Engineer: The target is a T9SS type A sorting domain-containing protein from Pontibacter: MECYLAESVTGLPDAITLRAFPSPFDNYLQVQVTSNEEQGSVIVLYNAQGRIIRSQANTLKRGINTISLTELDLASGIYFLKVTTADQQQVLKLVSE

The starting nanobody, numbered sequentially along its chain, is: QVQLQESGGGLVQPGGSLRLSCAASGSVSRITMMGWYRQVPGKERELVATITRAGIIVFADSARGRFTISRGNAKNTVYLQMNNLKPEDTAVYYCWSFYKGGKSKETWGQGTQVTVSS

A model of the two together, with the target as the first chain:
């Protein structure tokens, strides 16, 4: 399986950044959230129609946080990963095969 | 620690409305997010809506356009206004919060039943 990293397109120097792999993904996705502080987050994976596929509340530690999404079993297509913290929201476009 | 108390659930006809309230007590100044999840027996809890300290709102697709989340004046109460209720909205609704710091960072209420039935 070829592994690509997907990064946030909003790119501002801010409190969090996102990476996800593999890209394209299939039944498994590893989400890396880099945070400059310990903080709460809500992580949501959406399909192209905006339907929530998975949602998860997490505590982010300072540095890199790795969150695995397994057993996804999704149709091929475009998906969006959104991470929301107290003060900001970051979105990453993903492709499933 | 933060404690959460839900209220406002009940029985309503399809097309009706309910307003859920969740009052937080304890270390409320440390709360960074509050919101609502719901659960049908035998299924996983699912997000309904969340509002952050900065006012960022996340809605489930099923809630978008029908539900509104807001905070009370004291910022330690969150409301879920549910309009045009449908039988598939029947569930136990849990208030949820996240607070920064301490031993417990995520807190859930005990739940309030919403039943939409003709």
């Amino acid at each position: 399986m070829e592994c690509y990293l997907a990064e946030s397109v909003t790119g501002l120097p801010d409190a969090i950044t996102l990476r996800a792999f593999p890209s394209p993904f299939d039944n498994y996705l590893q989400v890396q959230v880099t945070s400059n502080e310990e903080q709460g987050s809500v992580i949501v994976l959406y399909n192209a129609q905006g339907r929530i596929i998975r949602s998860q509340a997490n505590t982010l530690k300072r540095g890199i946080n790795t969150i695995s999404l397994t057993e996804l079993d999704l149709a091929s297509g475009i998906y969006f990963l959104k991470v929301t913290t107290a003060d900001q929201q970051q979105v990453l476009k993903l492709v499933s095969e | 620690q933060v404690q959460l108390q839900e209220s406002g659930g009940g029985l309503v006809q399809p097309g009706g409305s309910l307003r859920l309230s969740c009052a937080a007590s304890g270390s409320v100044s440390r709360i960074t997010m509050m919101g609502w999840y719901r659960q049908v027996p035998g299924k996983e809890r699912e997000l309904v809506a969340t509002i952050t300290r900065a006012g960022i709102i996340v809605f489930a697709d099923s809630a978008r356009g029908r539900f509104t989340i807001s905070r009370g004046n004291a910022k330690n109460t969150v409301y879920l206004q549910m309009n045009n209720l449908k039988p598939e909205d029947t569930a136990v609704y849990y208030c949820w919060s996240f607070y920064k710091g301490g031993k417990s960072k995520e807190t859930w209420g005990q739940g309030t039943q919403v039943t939409v039935s003709s």

Analyst: Every structure and binding outcome here is computed rather than measured.

Engineer: What happens with phenylalanine 98 to threonine, in the nanobody's CDR3?

Analyst: Predicted affinity decreases. Phe98 lies against the target's Gln39, Gly40 and Thr59, while the threonine design has no reliable pose. A short, polar side chain probably cannot cover that patch. The starting sequence remains the working design.

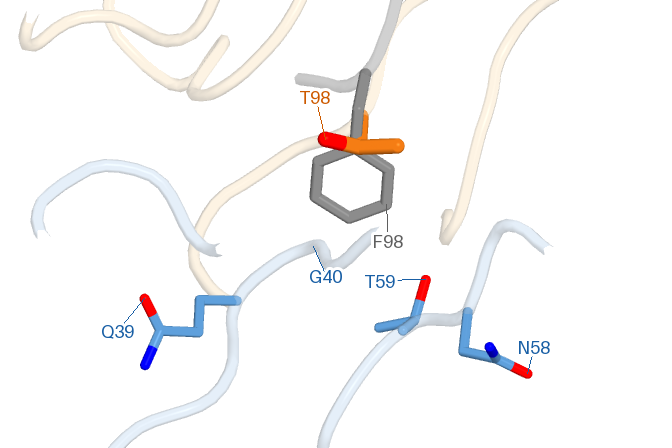
Phenylalanine 98 to threonine near Gln39, Gly40 and Thr59, with the old side chain gray, the new one orange and target residues blue. Each close-up shows one of several predicted models, with close polar atoms joined by dashes; only those that persist from model to model count as bonds in the text.

Engineer: And alanine 54 to glutamate, in CDR2?

Analyst: The predicted effect is negative, so the swap is dropped. Ala54 makes a backbone hydrogen bond with the target's Ala86 and touches its Asp87. With glutamate, the binding arrangement becomes uncertain, plausibly because it brings a larger, negatively charged group beside that aspartate.

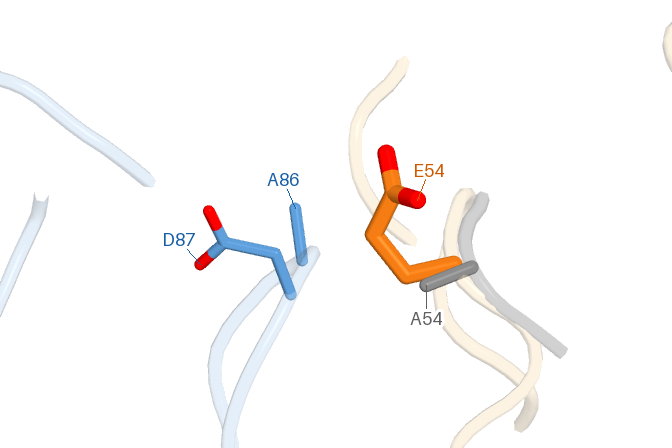
Alanine 54 to glutamate beside the target's Ala86 and Asp87.

Engineer: What about threonine 50 to aspartate and phenylalanine 59 to histidine in CDR2, with lysine 100 to asparagine in CDR3?

Analyst: Together they decrease predicted affinity, and none is kept. Thr50 only grazes the target's Val42, as Phe59 does its Tyr46 and Ile52, while Lys100 forms a salt bridge with its Glu37. No dependable pose emerges. Placing a charge near valine or removing the salt bridge could hurt, but the effects cannot be separated.

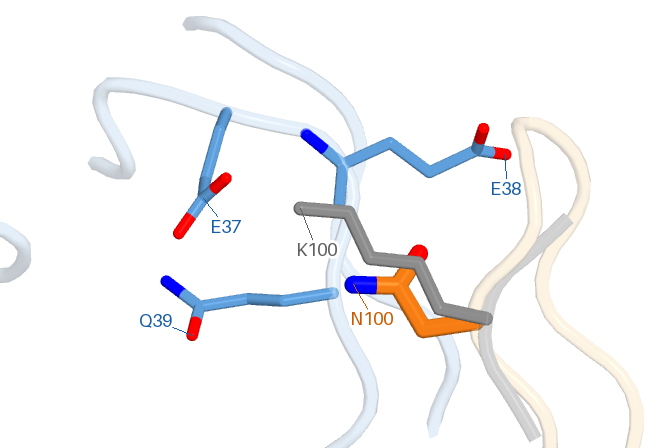
Lysine 100 to asparagine, laid onto the earlier design's pose, near the target's Glu37, Glu38 and Gln39.

Engineer: How does phenylalanine 98 to methionine fare?

Analyst: Predicted affinity increases, and this becomes the working design. Met98 keeps only the contact with the target's Gly40, but the binder's Ser104 gains a hydrogen bond to that glycine's backbone, and its Ile56 reaches the target's Gln89. Methionine may supply the nonpolar reach that threonine lacks, with enough flexibility to let its neighbors settle.

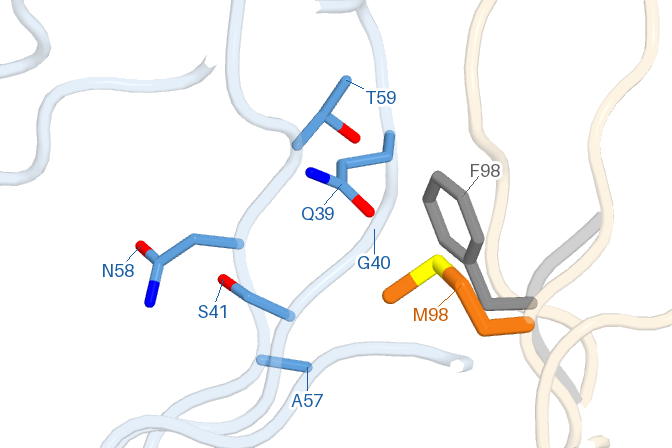
Methionine replacing phenylalanine 98 near the target's Gln39, Gly40 and Thr59.

Engineer: Suppose we combine alanine 54 to tryptophan, valine 58 to histidine and lysine 103 to tryptophan?

Analyst: The predicted effect is strongly negative, and all are discarded. In CDR2, Ala54 sits against the target's Ala86 and Asp87, and Val58 against its Thr84; Lys103 in CDR3 merely brushes its Glu38. The variant has no trustworthy pose. Bulky rings may crowd the close CDR2 contacts, though no single swap can be blamed.

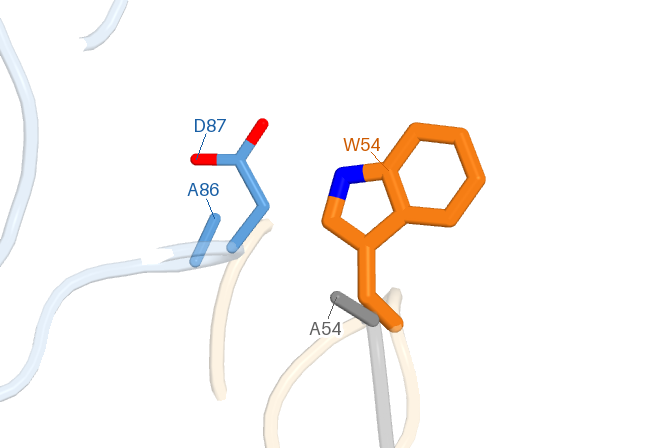
Alanine 54 to tryptophan next to the target's Ala86 and Asp87.

Engineer: What does serine 104 to tyrosine do in CDR3?

Analyst: It increases predicted affinity and joins the working design. Ser104 hydrogen-bonds with the target's Glu38, Gly40 and Thr59, whereas tyrosine spreads over Glu38, Gln39, Gly40 and Thr59. That broad coverage seems to outweigh both the serine's polar contacts and the loss of the salt bridge from the binder's Lys100 to the target's Glu37.

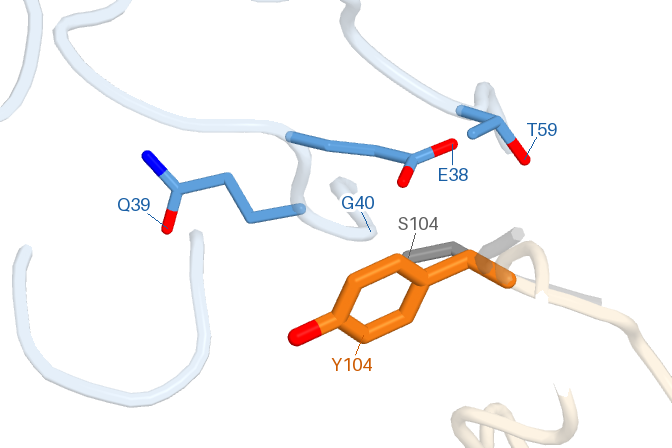
Serine 104 to tyrosine among the target's Glu38, Gln39, Gly40 and Thr59.

Engineer: And valine 58 to isoleucine?

Analyst: The predicted effect is positive, so Ile58 is carried forward. It keeps valine's contact with the target's Thr84 and also reaches its Val42. The extra carbon probably fills a small nonpolar gap between those strand residues while preserving the branched shape.

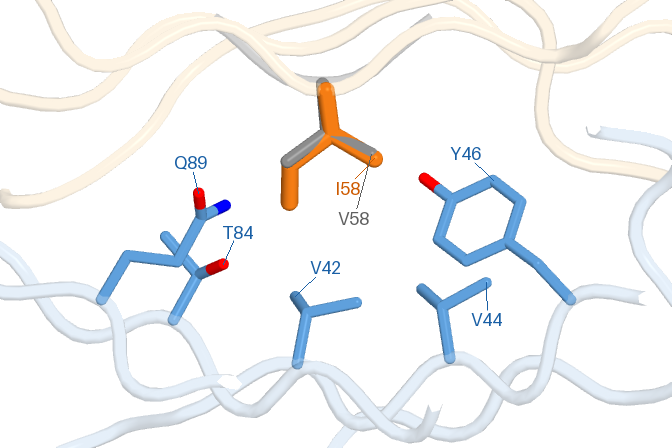
Valine 58 to isoleucine near the target's Val42 and Thr84.

Engineer: What comes of alanine 54 to glycine?

Analyst: Predicted affinity is about the same, and alanine stays. Glycine preserves the backbone bond to the target's Ala86 but loses the contact with its Asp87. A salt bridge that the binder's Lys100 now makes with the target's Glu38 also goes. The backbone seems to matter more here than the methyl group.

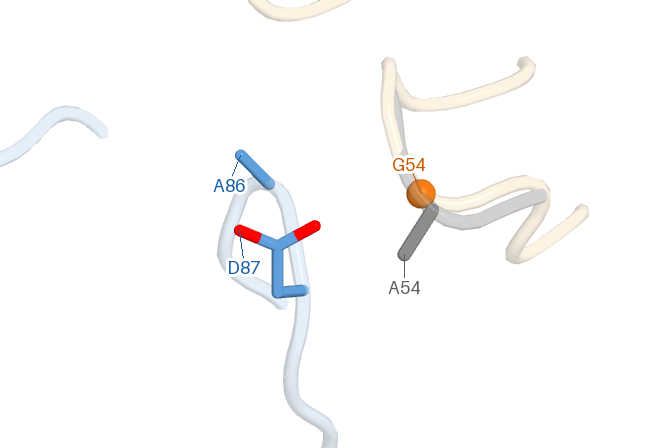
Glycine replacing alanine 54 beside the target's Ala86 and Asp87.

Engineer: Does lysine 105 to arginine, in CDR3, change anything?

Analyst: The predicted effect is neutral, so we keep lysine. Although Lys105 pairs with the target's Glu38 in the starting design, it has no persistent contact by now. Arginine finds none either, and it carries the same charge.

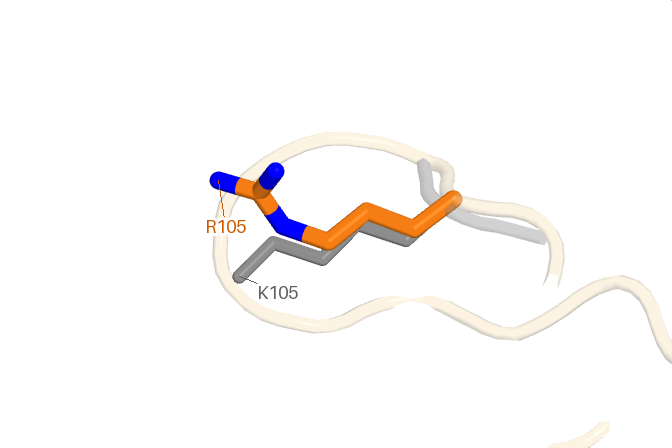
Lysine 105 to arginine, with no target residue close enough to be drawn.

Engineer: How about isoleucine 56 to leucine and phenylalanine 59 to histidine in CDR2, plus glycine 102 to tyrosine in CDR3?

Analyst: Predicted affinity increases, and all three enter the working design. Leu56 gives up the target's Thr84 but stays against its Asp87, Gln88 and Gln89. His59 makes a backbone hydrogen bond with the target's Tyr46, which phenylalanine only skims. Position 102 has no lasting contact before or after.

Elsewhere, the binder's Ile57 gains a backbone bond to the target's Gln89, and its framework Ala60 meets the target's Ile52, while the bridge from Lys100 to Glu38 disappears. CDR2 may be seating more closely, but no swap earns the credit alone. His59 also appears in an earlier, rejected combination, so its context may matter.

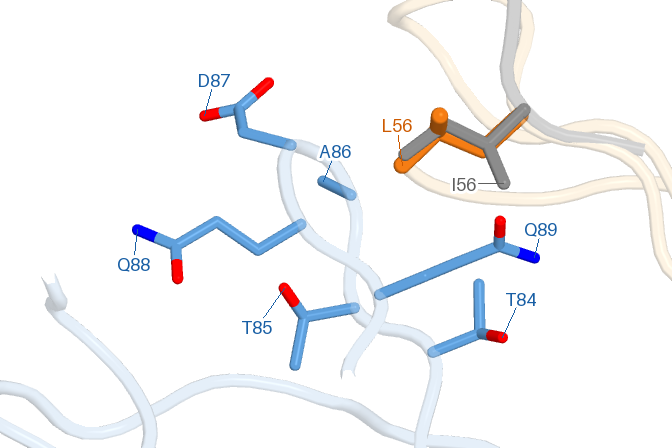
Isoleucine 56 to leucine near the target's Thr84, Asp87, Gln88 and Gln89.

Engineer: What about isoleucine 57 to proline, in CDR2?

Analyst: Here the predicted effect is negative, and Ile57 stays. Both residues make the backbone bond to the target's Gln89, so the contacts do not explain it. Proline's ring may strain the binder's own backbone.

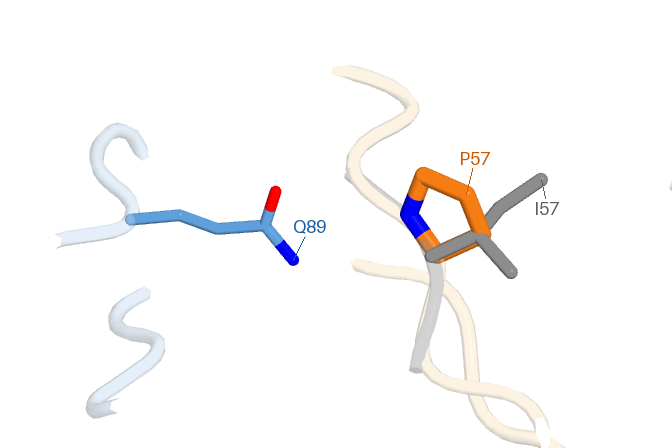
Isoleucine 57 to proline beside the target's Gln89.

Engineer: And tyrosine 104 to phenylalanine?

Analyst: Predicted affinity holds steady, so tyrosine remains. Phenylalanine covers the same target residues, Glu38 through Gly40 and Thr59, although a backbone bond to Thr59 drops out. This suggests that the ring does the work and the hydroxyl adds little.

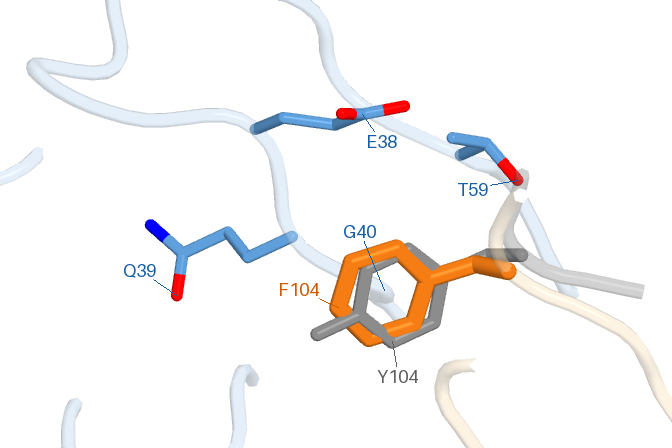
Tyrosine 104 to phenylalanine among the target's Glu38, Gln39, Gly40 and Thr59.

Engineer: What does isoleucine 58 to methionine give?

Analyst: A large decrease in predicted affinity, so we keep Ile58. Methionine leaves the target's Val42 and Thr84 and meets its Val44 and Lys82 instead. Being nonpolar is apparently not enough: the longer, unbranched chain seems to miss the spot that isoleucine fills.

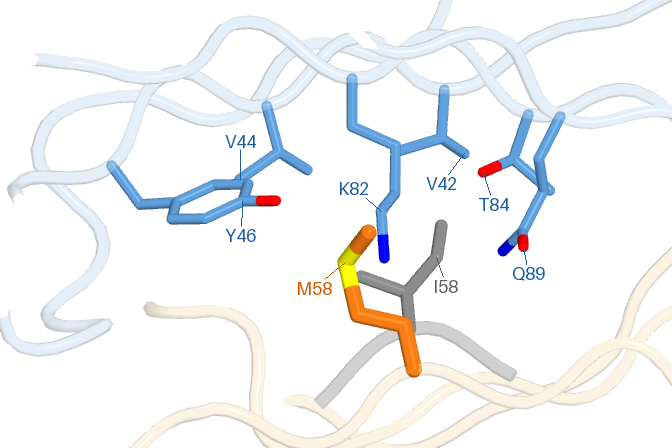
Isoleucine 58 to methionine near the target's Val42, Val44, Lys82 and Thr84.

Engineer: Suppose leucine 56 to methionine comes with tryptophan 96 to isoleucine and tyrosine 104 to arginine?

Analyst: Predicted affinity decreases sharply, and the set is rejected. It alters Leu56 against the target's Asp87 through Gln89, Trp96 of CDR3 against its Val42, and Tyr104 over its Glu38 patch. No convincing pose remains. Removing both aromatic rings could strip away much of CDR3's packing, but the individual costs are unknown.

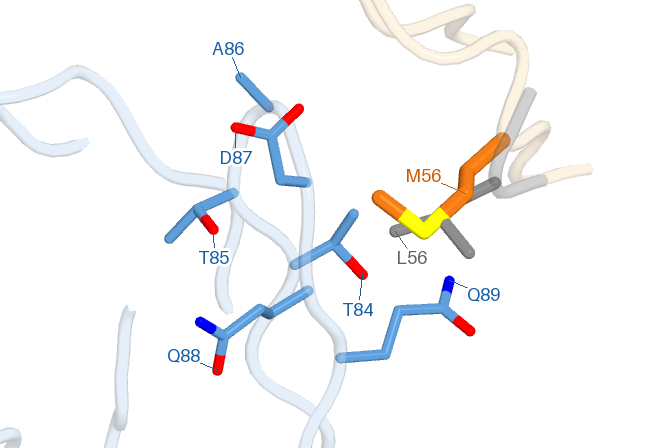
Leucine 56 to methionine near the target's Asp87, Gln88 and Gln89.

Engineer: And leucine 56 to asparagine on its own?

Analyst: The predicted effect is heavily negative, so Leu56 stays. Asparagine retains the target's Gln89 but loses its Asp87 and Gln88. Polar residues still offer carbon surfaces to lean on, and leucine probably covers these better than an amide can.

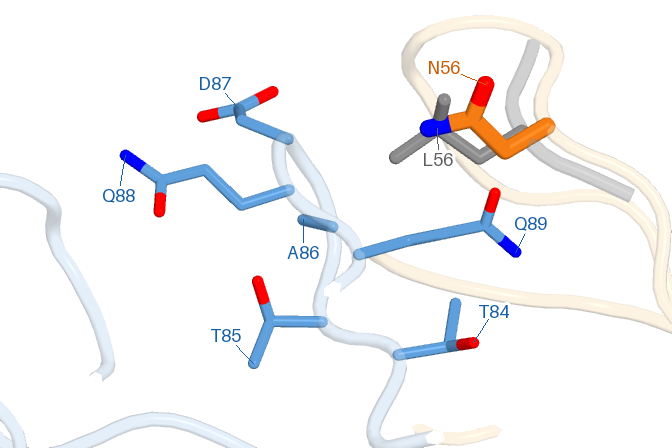
Asparagine replacing leucine 56 near the target's Asp87, Gln88 and Gln89.

Engineer: What happens with arginine 53 to threonine, in CDR2?

Analyst: Predicted affinity is essentially unchanged, and arginine is retained. Arg53 rests on the target's Ala86 and forms a salt bridge with its Asp87, while threonine has only a glancing contact with Ala86. The bridge seems to contribute little, perhaps because water competes for both charges.

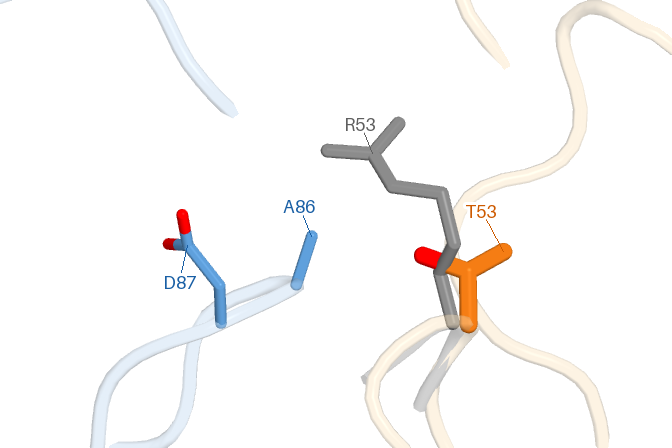
Arginine 53 to threonine beside the target's Ala86 and Asp87.

Engineer: Which design is best overall?

Analyst: The working design with Leu56, Ile58, His59, Met98, Tyr102 and Tyr104. Its predicted affinity is far higher than the starting design's, though its modelled interface is only moderately certain. Its sequence is: QVQLQESGGGLVQPGGSLRLSCAASGSVSRITMMGWYRQVPGKERELVATITRAGLIIHADSARGRFTISRGNAKNTVYLQMNNLKPEDTAVYYCWSMYKGYKYKETWGQGTQVTVSS

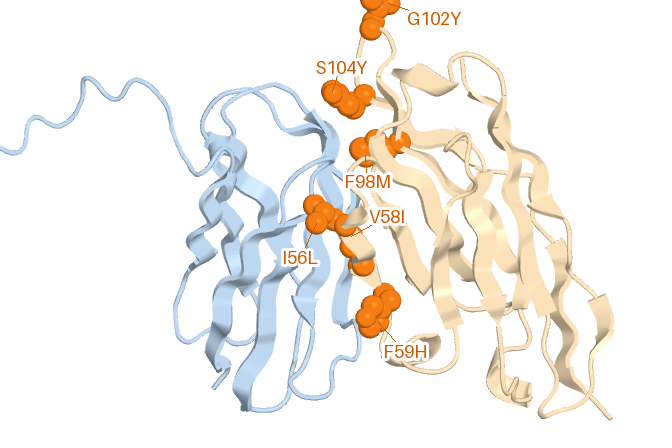
The whole final complex, with the target pale blue, the binder pale orange and side chains that differ from the start as orange spheres.

Engineer: So what does this target want from a binder?

Analyst: The predictions favor well-fitted nonpolar side chains supported by backbone hydrogen bonds. In CDR2, that means a small residue at 54 beside the target's Ala86, leucine at 56 along its Asp87 through Gln89, and isoleucine at 58 across its Val42 and Thr84. In CDR3, they favor methionine at 98 over the target's Gly40 and an aromatic ring at 104 over its Glu38 through Gly40 and Thr59. The binder's Met33 and Trp96 also rest on the target's Val42, though neither is tested alone.

The salt bridges from binder positions 53 and 100 appear dispensable. The predictions argue against glutamate at 54, asparagine at 56, proline at 57, methionine at 58 and threonine at 98.